The target is a cupin domain-containing protein from Phenylobacterium: MRISLGTSAIAAGLALAPAALAQAPLIHQVLPNDPQMALTMATVDLPPAGAGPVTTAGQAGHRHPAAVYAYVAKGAVLSRLGDEPERRYGAGEAWSETPLQPHYIVNASKTEPARLVVVLISKADTKTLTEALPKVKELAK

The starting binder is a 115-residue nanobody: QLQLVESGGGLVQAGGSMRLSCAASRNIIFNPMGWHRQAPGKQRELVAKIKDDKTNYADSVKGRFTISRDNTKNTVYLQMNSLKVEDTAVYYCAAMGMLLPIEYWGQGTQVTVSS

In silico complex, binder last:
Amino acid sequence: MRISLGTSAIAAGLALAPAALAQAPLIHQVLPNDPQMALTMATVDLPPAGAGPVTTAGQAGHRHPAAVYAYVAKGAVLSRLGDEPERRYGAGEAWSETPLQPHYIVNASKTEPARLVVVLISKADTKTLTEALPKVKELAK
Amino acid sequence: QLQLVESGGGLVQAGGSMRLSCAASRNIIFNPMGWHRQAPGKQRELVAKIKDDKTNYADSVKGRFTISRDNTKNTVYLQMNSLKVEDTAVYYCAAMGMLLPIEYWGQGTQVTVSS
């Protein structure tokens, strides 16, 4: 009956060197010229395809209660908005999303990480910036 | 990377109280947070969640358990009152990512309620 899942947090705090996908904001502020709105800037690191959390067409996706502006700082990604065709974006390229638009994204490389800089414009009182979309196999839950 | 470490579990008699803590390695102001539990031989179940300062509870703990957060300490709490033997489980803290809906989990803390 003893479950030895007990992770020893002893000193060795084994480095789970996976990419830091849940980043703190680089900037978060109420907009100076519209106090009902806020800007959030952060980075998103995507590990090589198949090495991290899976975002695949038709199985996973998300949306933001915000206008989103995304820039590829490193690597390349495949991005799809709603029913529009999937598109590849490399370093130096950017796209935008309207609020609540479904978005699907994966790293375009199986060997190299990608990094995005993302800016979101939301209502100032928004505290949850991402909503998961239901997966087909999990709709019964 | 967001890391979560639970503490505060242990042995308690039925009818007693216990508070669990979940320390996050960075601020969690934009992360929906929750507590889950897994009893031996059972599937992990949601116990409580807090999102946008709104709380939700499983029916089995409503009125007895309270989730709260202190963003200045990057900590989430679960206050458990009127404990029952059926509350015996490993309790896990969980967070959803700010920009991608990826789940982050702590390693769990054992709560044992004796009659």

The site combines hydrophobic strand residues of the target, including Val44 and Leu120, with loops around Leu21–Pro25, His62 and Lys127–Ala132. The binder's CDR3 residues Met98 to Ile102 lie across it, Phe30 of CDR1 rests between target Pro25 and Leu129, and CDR2 meets target Lys127 and Thr128. Numbering is sequential along each chain, not by an antibody scheme.

All structures and outcomes here are computed rather than measured, and real binding may differ. Each design is made from the template, meaning the best design so far.

Q: Would the P101Y design be preferred over the template for engaging the target?

A: No, the template is predicted to bind better. Pro101 in CDR3 sits against target His62, Thr130 and Ala132, and with tyrosine there the binder cannot be placed reliably. The compact proline ring may hold the loop in shape.

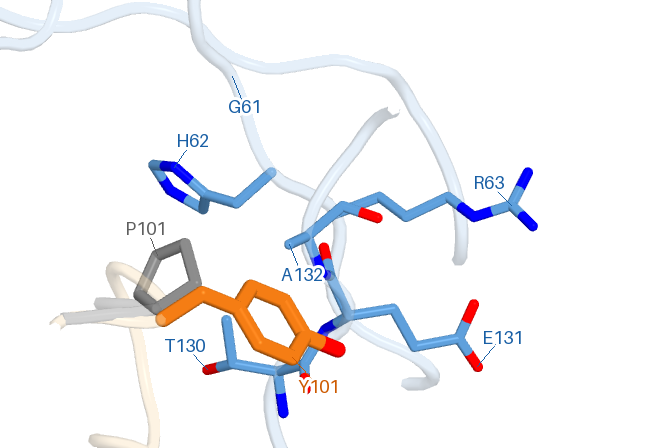
P101Y laid onto the template's pose, with the old side chain gray, the new one orange, and target residues including His62, Thr130 and Ala132 blue. The close-ups each come from a single predicted structure, whose polar contacts are dashed; the discussion ignores those that don't recur across predictions.

Q: Would D53Y + G97R + P101W help or hurt the interaction?

A: Hurt, and badly, in the prediction. The substitutions remove Asp53, which forms a salt bridge with target Lys127, and put bulky side chains at two compact CDR3 positions near target Thr130. No dependable pose emerges, and the blame cannot be divided.

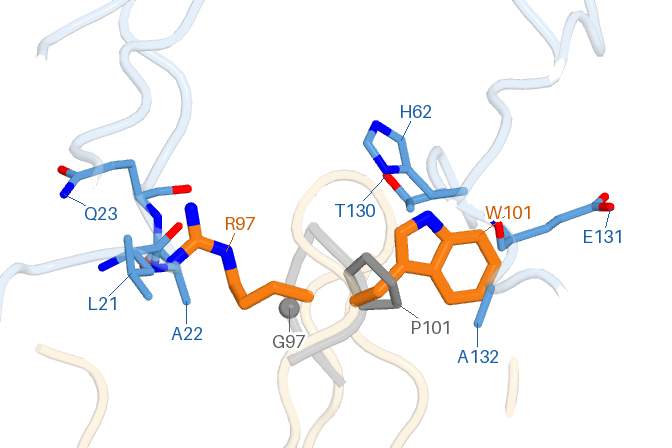
P101W and G97R laid onto the template's pose, near target Leu21, Gln23, His62 and Thr130.

Q: Does F30V damage binding to the target?

A: It does; predicted binding suffers greatly. The Phe30 ring spans target Pro25, His28, Lys127 and Leu129. Valine is probably too short to bridge these segments, and the binder's placement becomes uncertain.

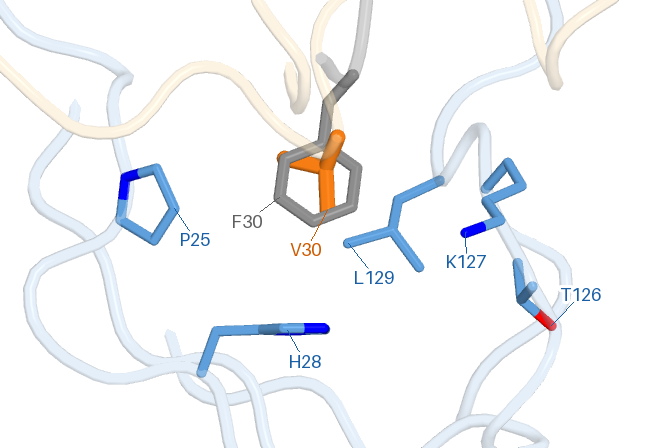
F30V beside target Pro25, His28, Lys127 and Leu129.

Q: Would M98R be preferred over the template?

A: No, the template is expected to bind far better. Met98 lies against target Pro25 and Leu129 while its backbone hydrogen-bonds to Thr130. The arginine design finds no clear pose, plausibly because a charge is costly between nonpolar neighbours.

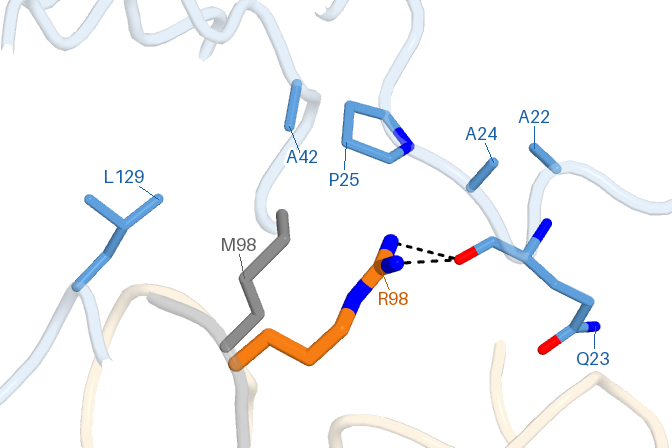
M98R among target Gln23, Pro25, Ala42 and Leu129.

Q: Would R26F + N27K + P101S help or hurt?

A: Hurt, by a large predicted margin. Binder Arg26 and Asn27 only graze the target around Ala24, while Pro101 is well engaged. Losing the proline may again matter, but with the pose unresolved and the substitutions combined, the cause stays open.

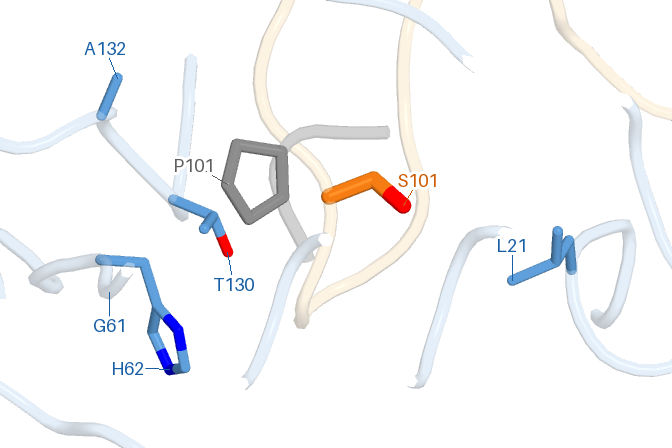
P101S near target His62, Thr130 and Ala132.

Q: Does D53Q damage binding?

A: It doesn't; predicted binding is about the same. Glutamine gives up the salt bridge to target Lys127 and finds no lasting partner. The pose shifts, parting binder Phe30 from target Lys127 and binder Met98 from target Leu129. The salt bridge appears dispensable, though the template stays unchanged.

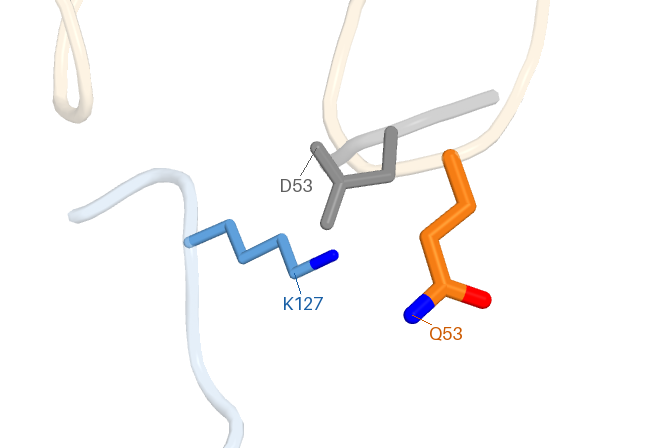
D53Q beside target Lys127.

Q: Would M98I + L100F + I102F engage the target better than the template?

A: No, modelled binding is far worse. In the template, these CDR3 residues meet target Pro25 and Leu129, Val44, and Leu21 and Pro53, respectively. The replacements are all hydrophobic yet yield no trustworthy pose, suggesting that shape matters for at least one.

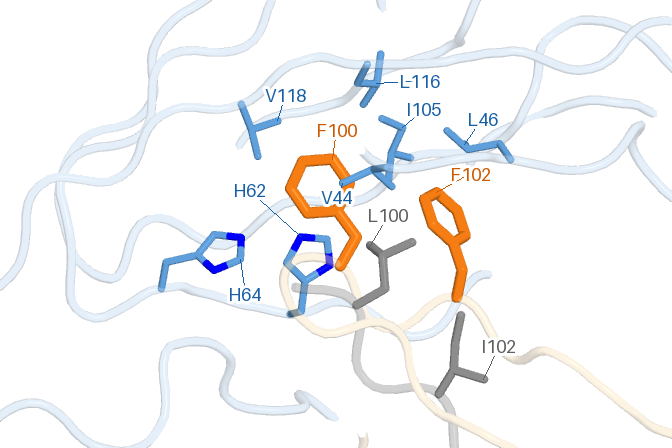
L100F and I102F near target Val44, Leu46, His62 and Ile105.

Q: Would Y104T help or hurt the interaction?

A: Help, according to the prediction. Tyr104, at the end of CDR3, only brushes target Leu21 and Ala22. Threonine settles against Ala22 and hydrogen-bonds to its backbone, perhaps because a short side chain lets that loop approach.

The pose shifts. Binder Asn31 and the Met98 backbone gain hydrogen bonds to the target's Gln23 backbone, and binder Gln1 reaches target Leu21. The binder loses the Asp53 salt bridge, Asp52's bond to the target's Thr128 backbone, and Met98's contact with target Leu129. This design becomes the template.

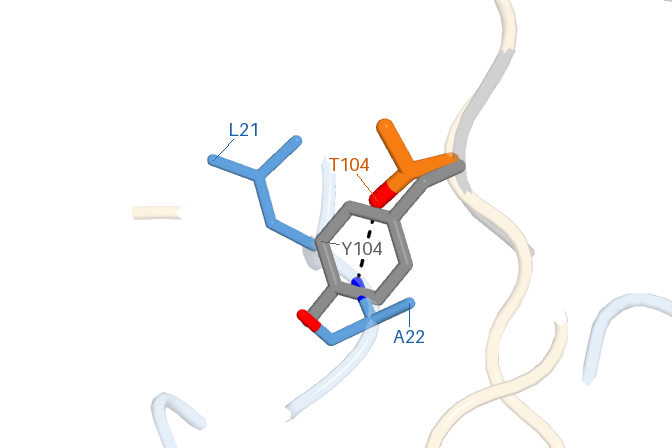
Y104T beside target Leu21 and Ala22, with the old binder laid onto the new pose.

Q: Does F30Y damage binding?

A: It does; computed binding falls sharply, leaving no reliable pose. Phe30 now sits among target His28, Thr40, Lys127 and Leu129. Tyrosine adds only a hydroxyl, so this niche may lack room or a hydrogen-bond partner for it.

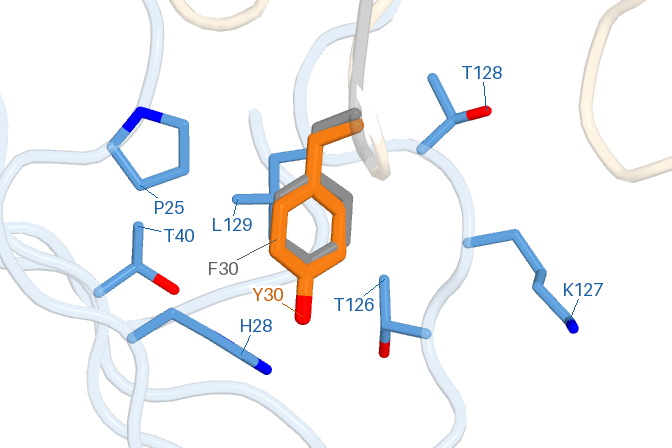
F30Y among target His28, Thr40, Lys127 and Leu129.

Q: Would R26F alone be preferred over the template?

A: No, the template is predicted to bind much better. Arg26 in CDR1 now leans on target Leu26. Phenylalanine might seem a natural partner for leucine, yet the binder's position becomes uncertain. The contacts do not explain why.

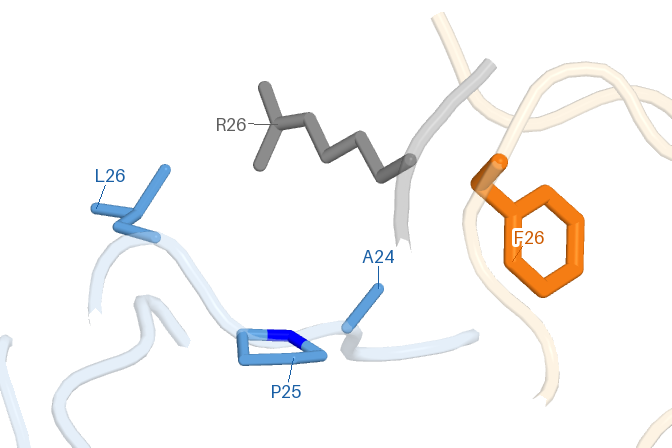
R26F near target Ala24, Pro25 and Leu26.

Q: Would N31Y help or hurt?

A: Hurt severely, as modelled. Asn31 in CDR1 hydrogen-bonds to the backbone of target Gln23, and the tyrosine design has no convincing pose. A large ring may crowd the target loop.

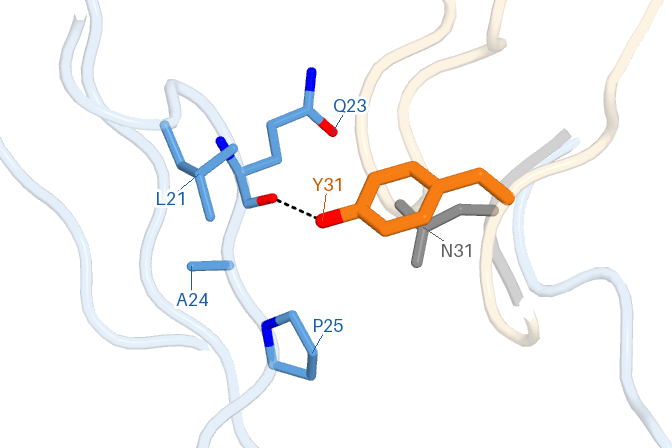
N31Y near target Leu21, Gln23, Ala24 and Pro25.

Q: Does F30Y + L99I + L100W damage binding?

A: It does; expected binding suffers heavily and the pose is unresolved. Binder Leu99 nestles against target Gln23, Val44, His64, Val118 and Leu120, and binder Leu100 against target Val44 and His62. Different branching or added bulk could spoil that fit, but F30Y is harmful alone, so the leucine substitutions cannot be judged separately.

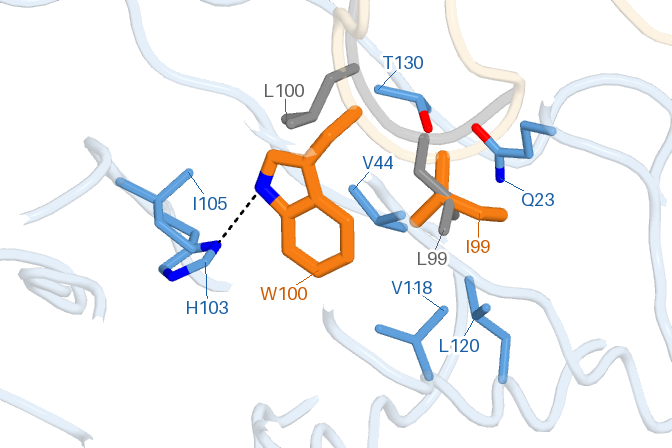
L99I and L100W near target Val44, Ile105, Val118 and Leu120.

Q: Would A95S be preferred over the template?

A: No, the template's predicted binding is far better. Ala95, at the base of CDR3, scarcely reaches target Ala22, and serine makes no consistent contact. Binder Arg26 gains target Ala24, while binder Ile102 loses target Ala20. These small changes do not account for so large a drop.

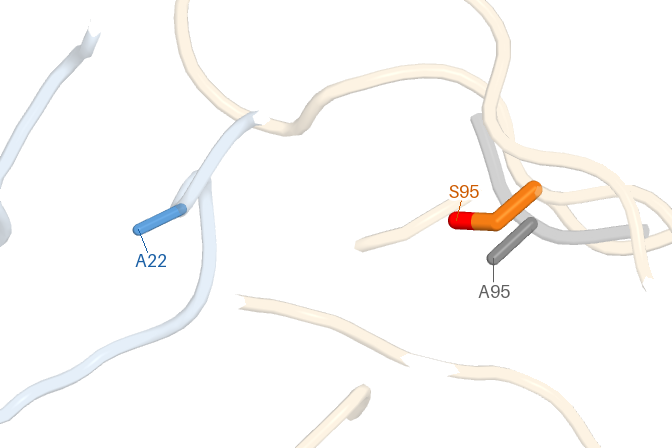
A95S beside target Ala22.

Q: Would N31V + D52G + E103M help or hurt the interaction?

A: Help; predicted binding improves. Val31 trades the hydrogen bond to target Gln23 for nonpolar contact with Ala24. Gly52 only skims target Lys127, where aspartate rested, and Met103, like the glutamate it replaces, hardly meets the target.

Elsewhere, binder Ile29 gains target His28, and binder Phe30 and Lys51 gain target Thr128. Binder Gln1 and Ile102 lose target Leu21 and Ala20, respectively, and the Leu99 backbone loses its bond to target Thr130. No single substitution can take the credit, and all three enter the template.

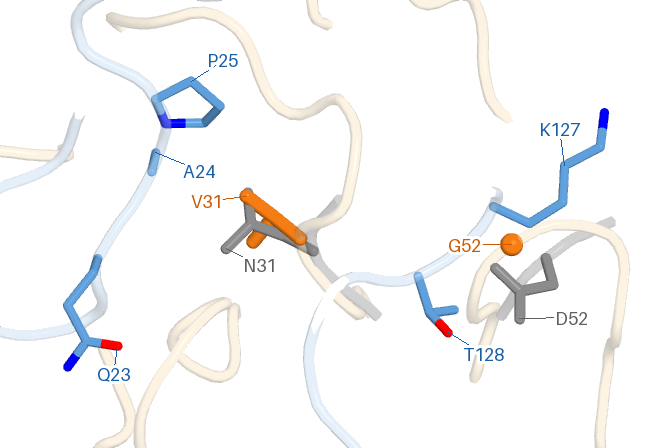
N31V and D52G near target Gln23, Ala24, Lys127 and Thr128.

Q: Does I102L damage binding?

A: It doesn't; modelled binding improves. Either side chain contacts target Leu21, but with leucine the neighbouring binder Met103 forms a backbone-to-backbone hydrogen bond with that residue. Binder Phe30 also reaches target Thr126. Moving the side-chain branch away from the backbone may help the chains pair, and I102L joins the template.

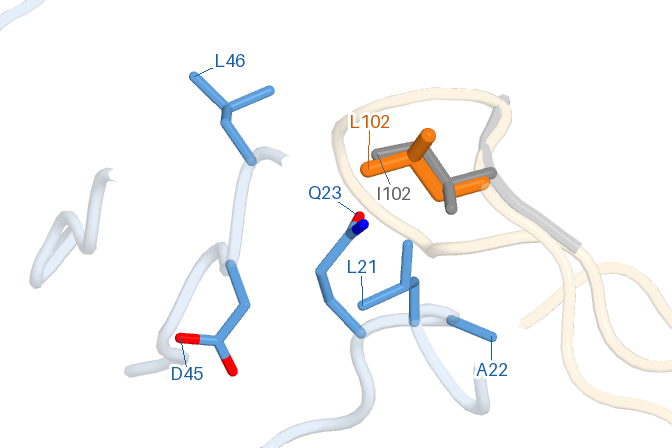
I102L near target Leu21, Ala22, Asp45 and Leu46.

Q: Would F30I be preferred over the template?

A: No, the template is expected to bind far better. Isoleucine keeps target His28 and Leu129 and picks up Pro25, but loses Thr40 and Thr126 through Thr128. The binder's Met103 backbone bond also goes, and renewed contacts at its Leu99 do not compensate. The breadth of a flat ring seems important here.

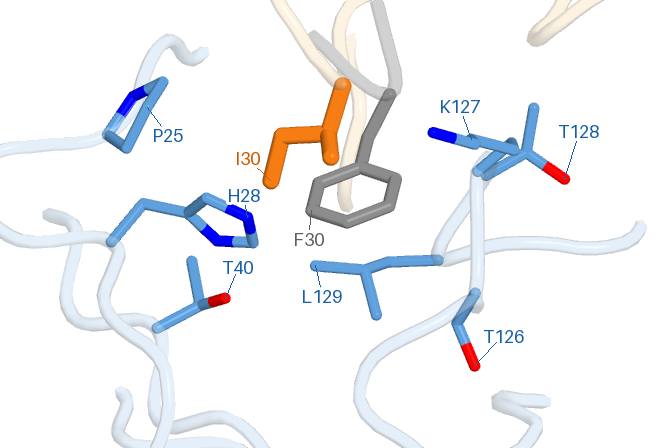
F30I among target Pro25, His28, Thr40 and Thr126 to Leu129.

Q: Would G97Y help or hurt?

A: Hurt, with a steep predicted loss and no settled pose. Gly97 makes only glancing contact with target Ala22 and Gln23. It may leave room for that loop, or allow a CDR3 backbone shape that tyrosine disfavors.

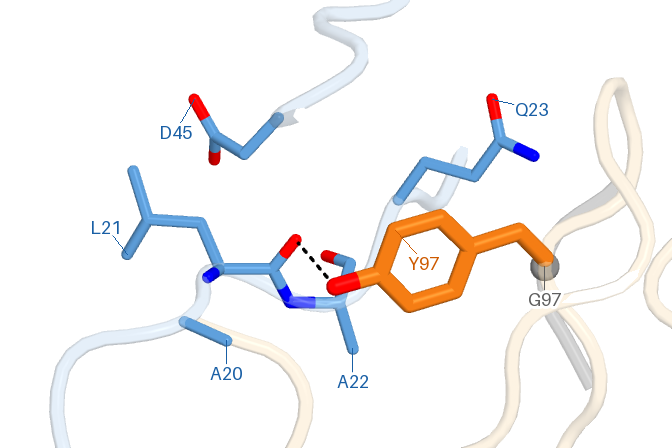
G97Y near target Ala20 to Gln23 and Asp45.

Q: Does the reversion G52D damage binding?

A: It doesn't; computed binding holds about steady. Aspartate touches and hydrogen-bonds to target Thr128, but binder Phe30 and Lys51 lose that residue, and Lys51 loses its bond to the target's Thr130 backbone. The changes seem to cancel, and the template keeps Gly52.

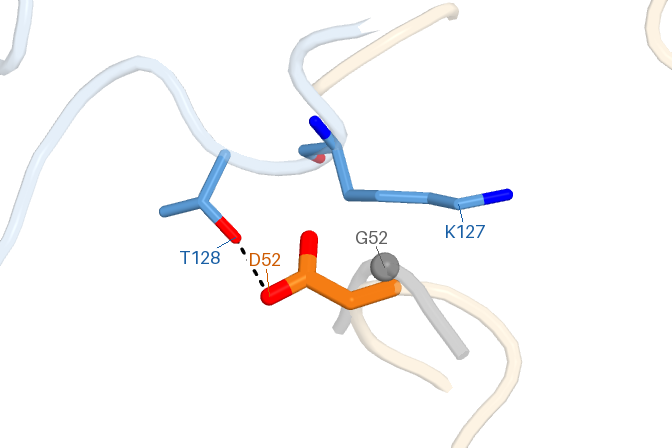
G52D beside target Lys127 and Thr128.

Q: Which design is best overall?

A: The one carrying N31V + D52G + I102L + E103M + Y104T, which has a confidently modelled interface and is predicted to bind far better than the start.

Its sequence is: QLQLVESGGGLVQAGGSMRLSCAASRNIIFVPMGWHRQAPGKQRELVAKIKGDKTNYADSVKGRFTISRDNTKNTVYLQMNSLKVEDTAVYYCAAMGMLLPLMTWGQGTQVTVSS

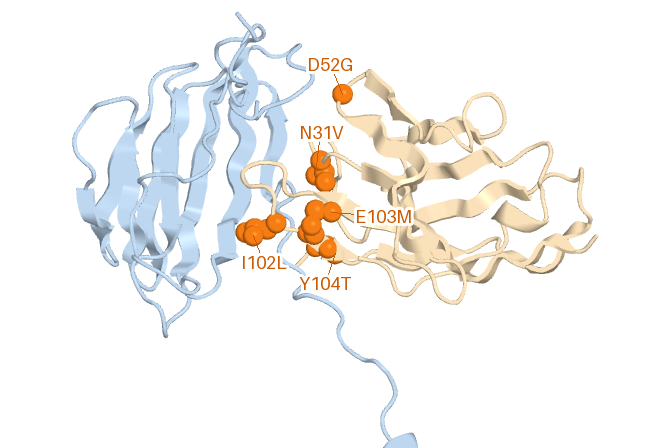
The whole final complex, with the target pale blue, the binder pale orange, and side chains that differ from the start as orange spheres.

Q: What does this target want from a binder?

A: The predictions favor a hydrophobic CDR3 that also bonds through its backbone. Binder Met98 lies between target Pro25 and Leu129, while binder Leu99 and Leu100 cover the target's Val44, Ile105, Val118 and Leu120. All three backbones hydrogen-bond to target Gln23. Leucine at binder position 102 and a small, polar threonine at 104 favor further bonding along target Leu21 and Ala22.

In CDR1, the predictions favor phenylalanine at 30, bridging target His28 and Thr40 to the Thr126–Leu129 loop; valine, isoleucine and tyrosine all fare far worse. The acidic CDR2 side chains at 52 and 53 appear optional. The predictions also favor keeping binder Arg26, Ala95, Gly97 and Pro101, and avoiding arginine at 98 and large aromatic rings at 31, 97 and 101.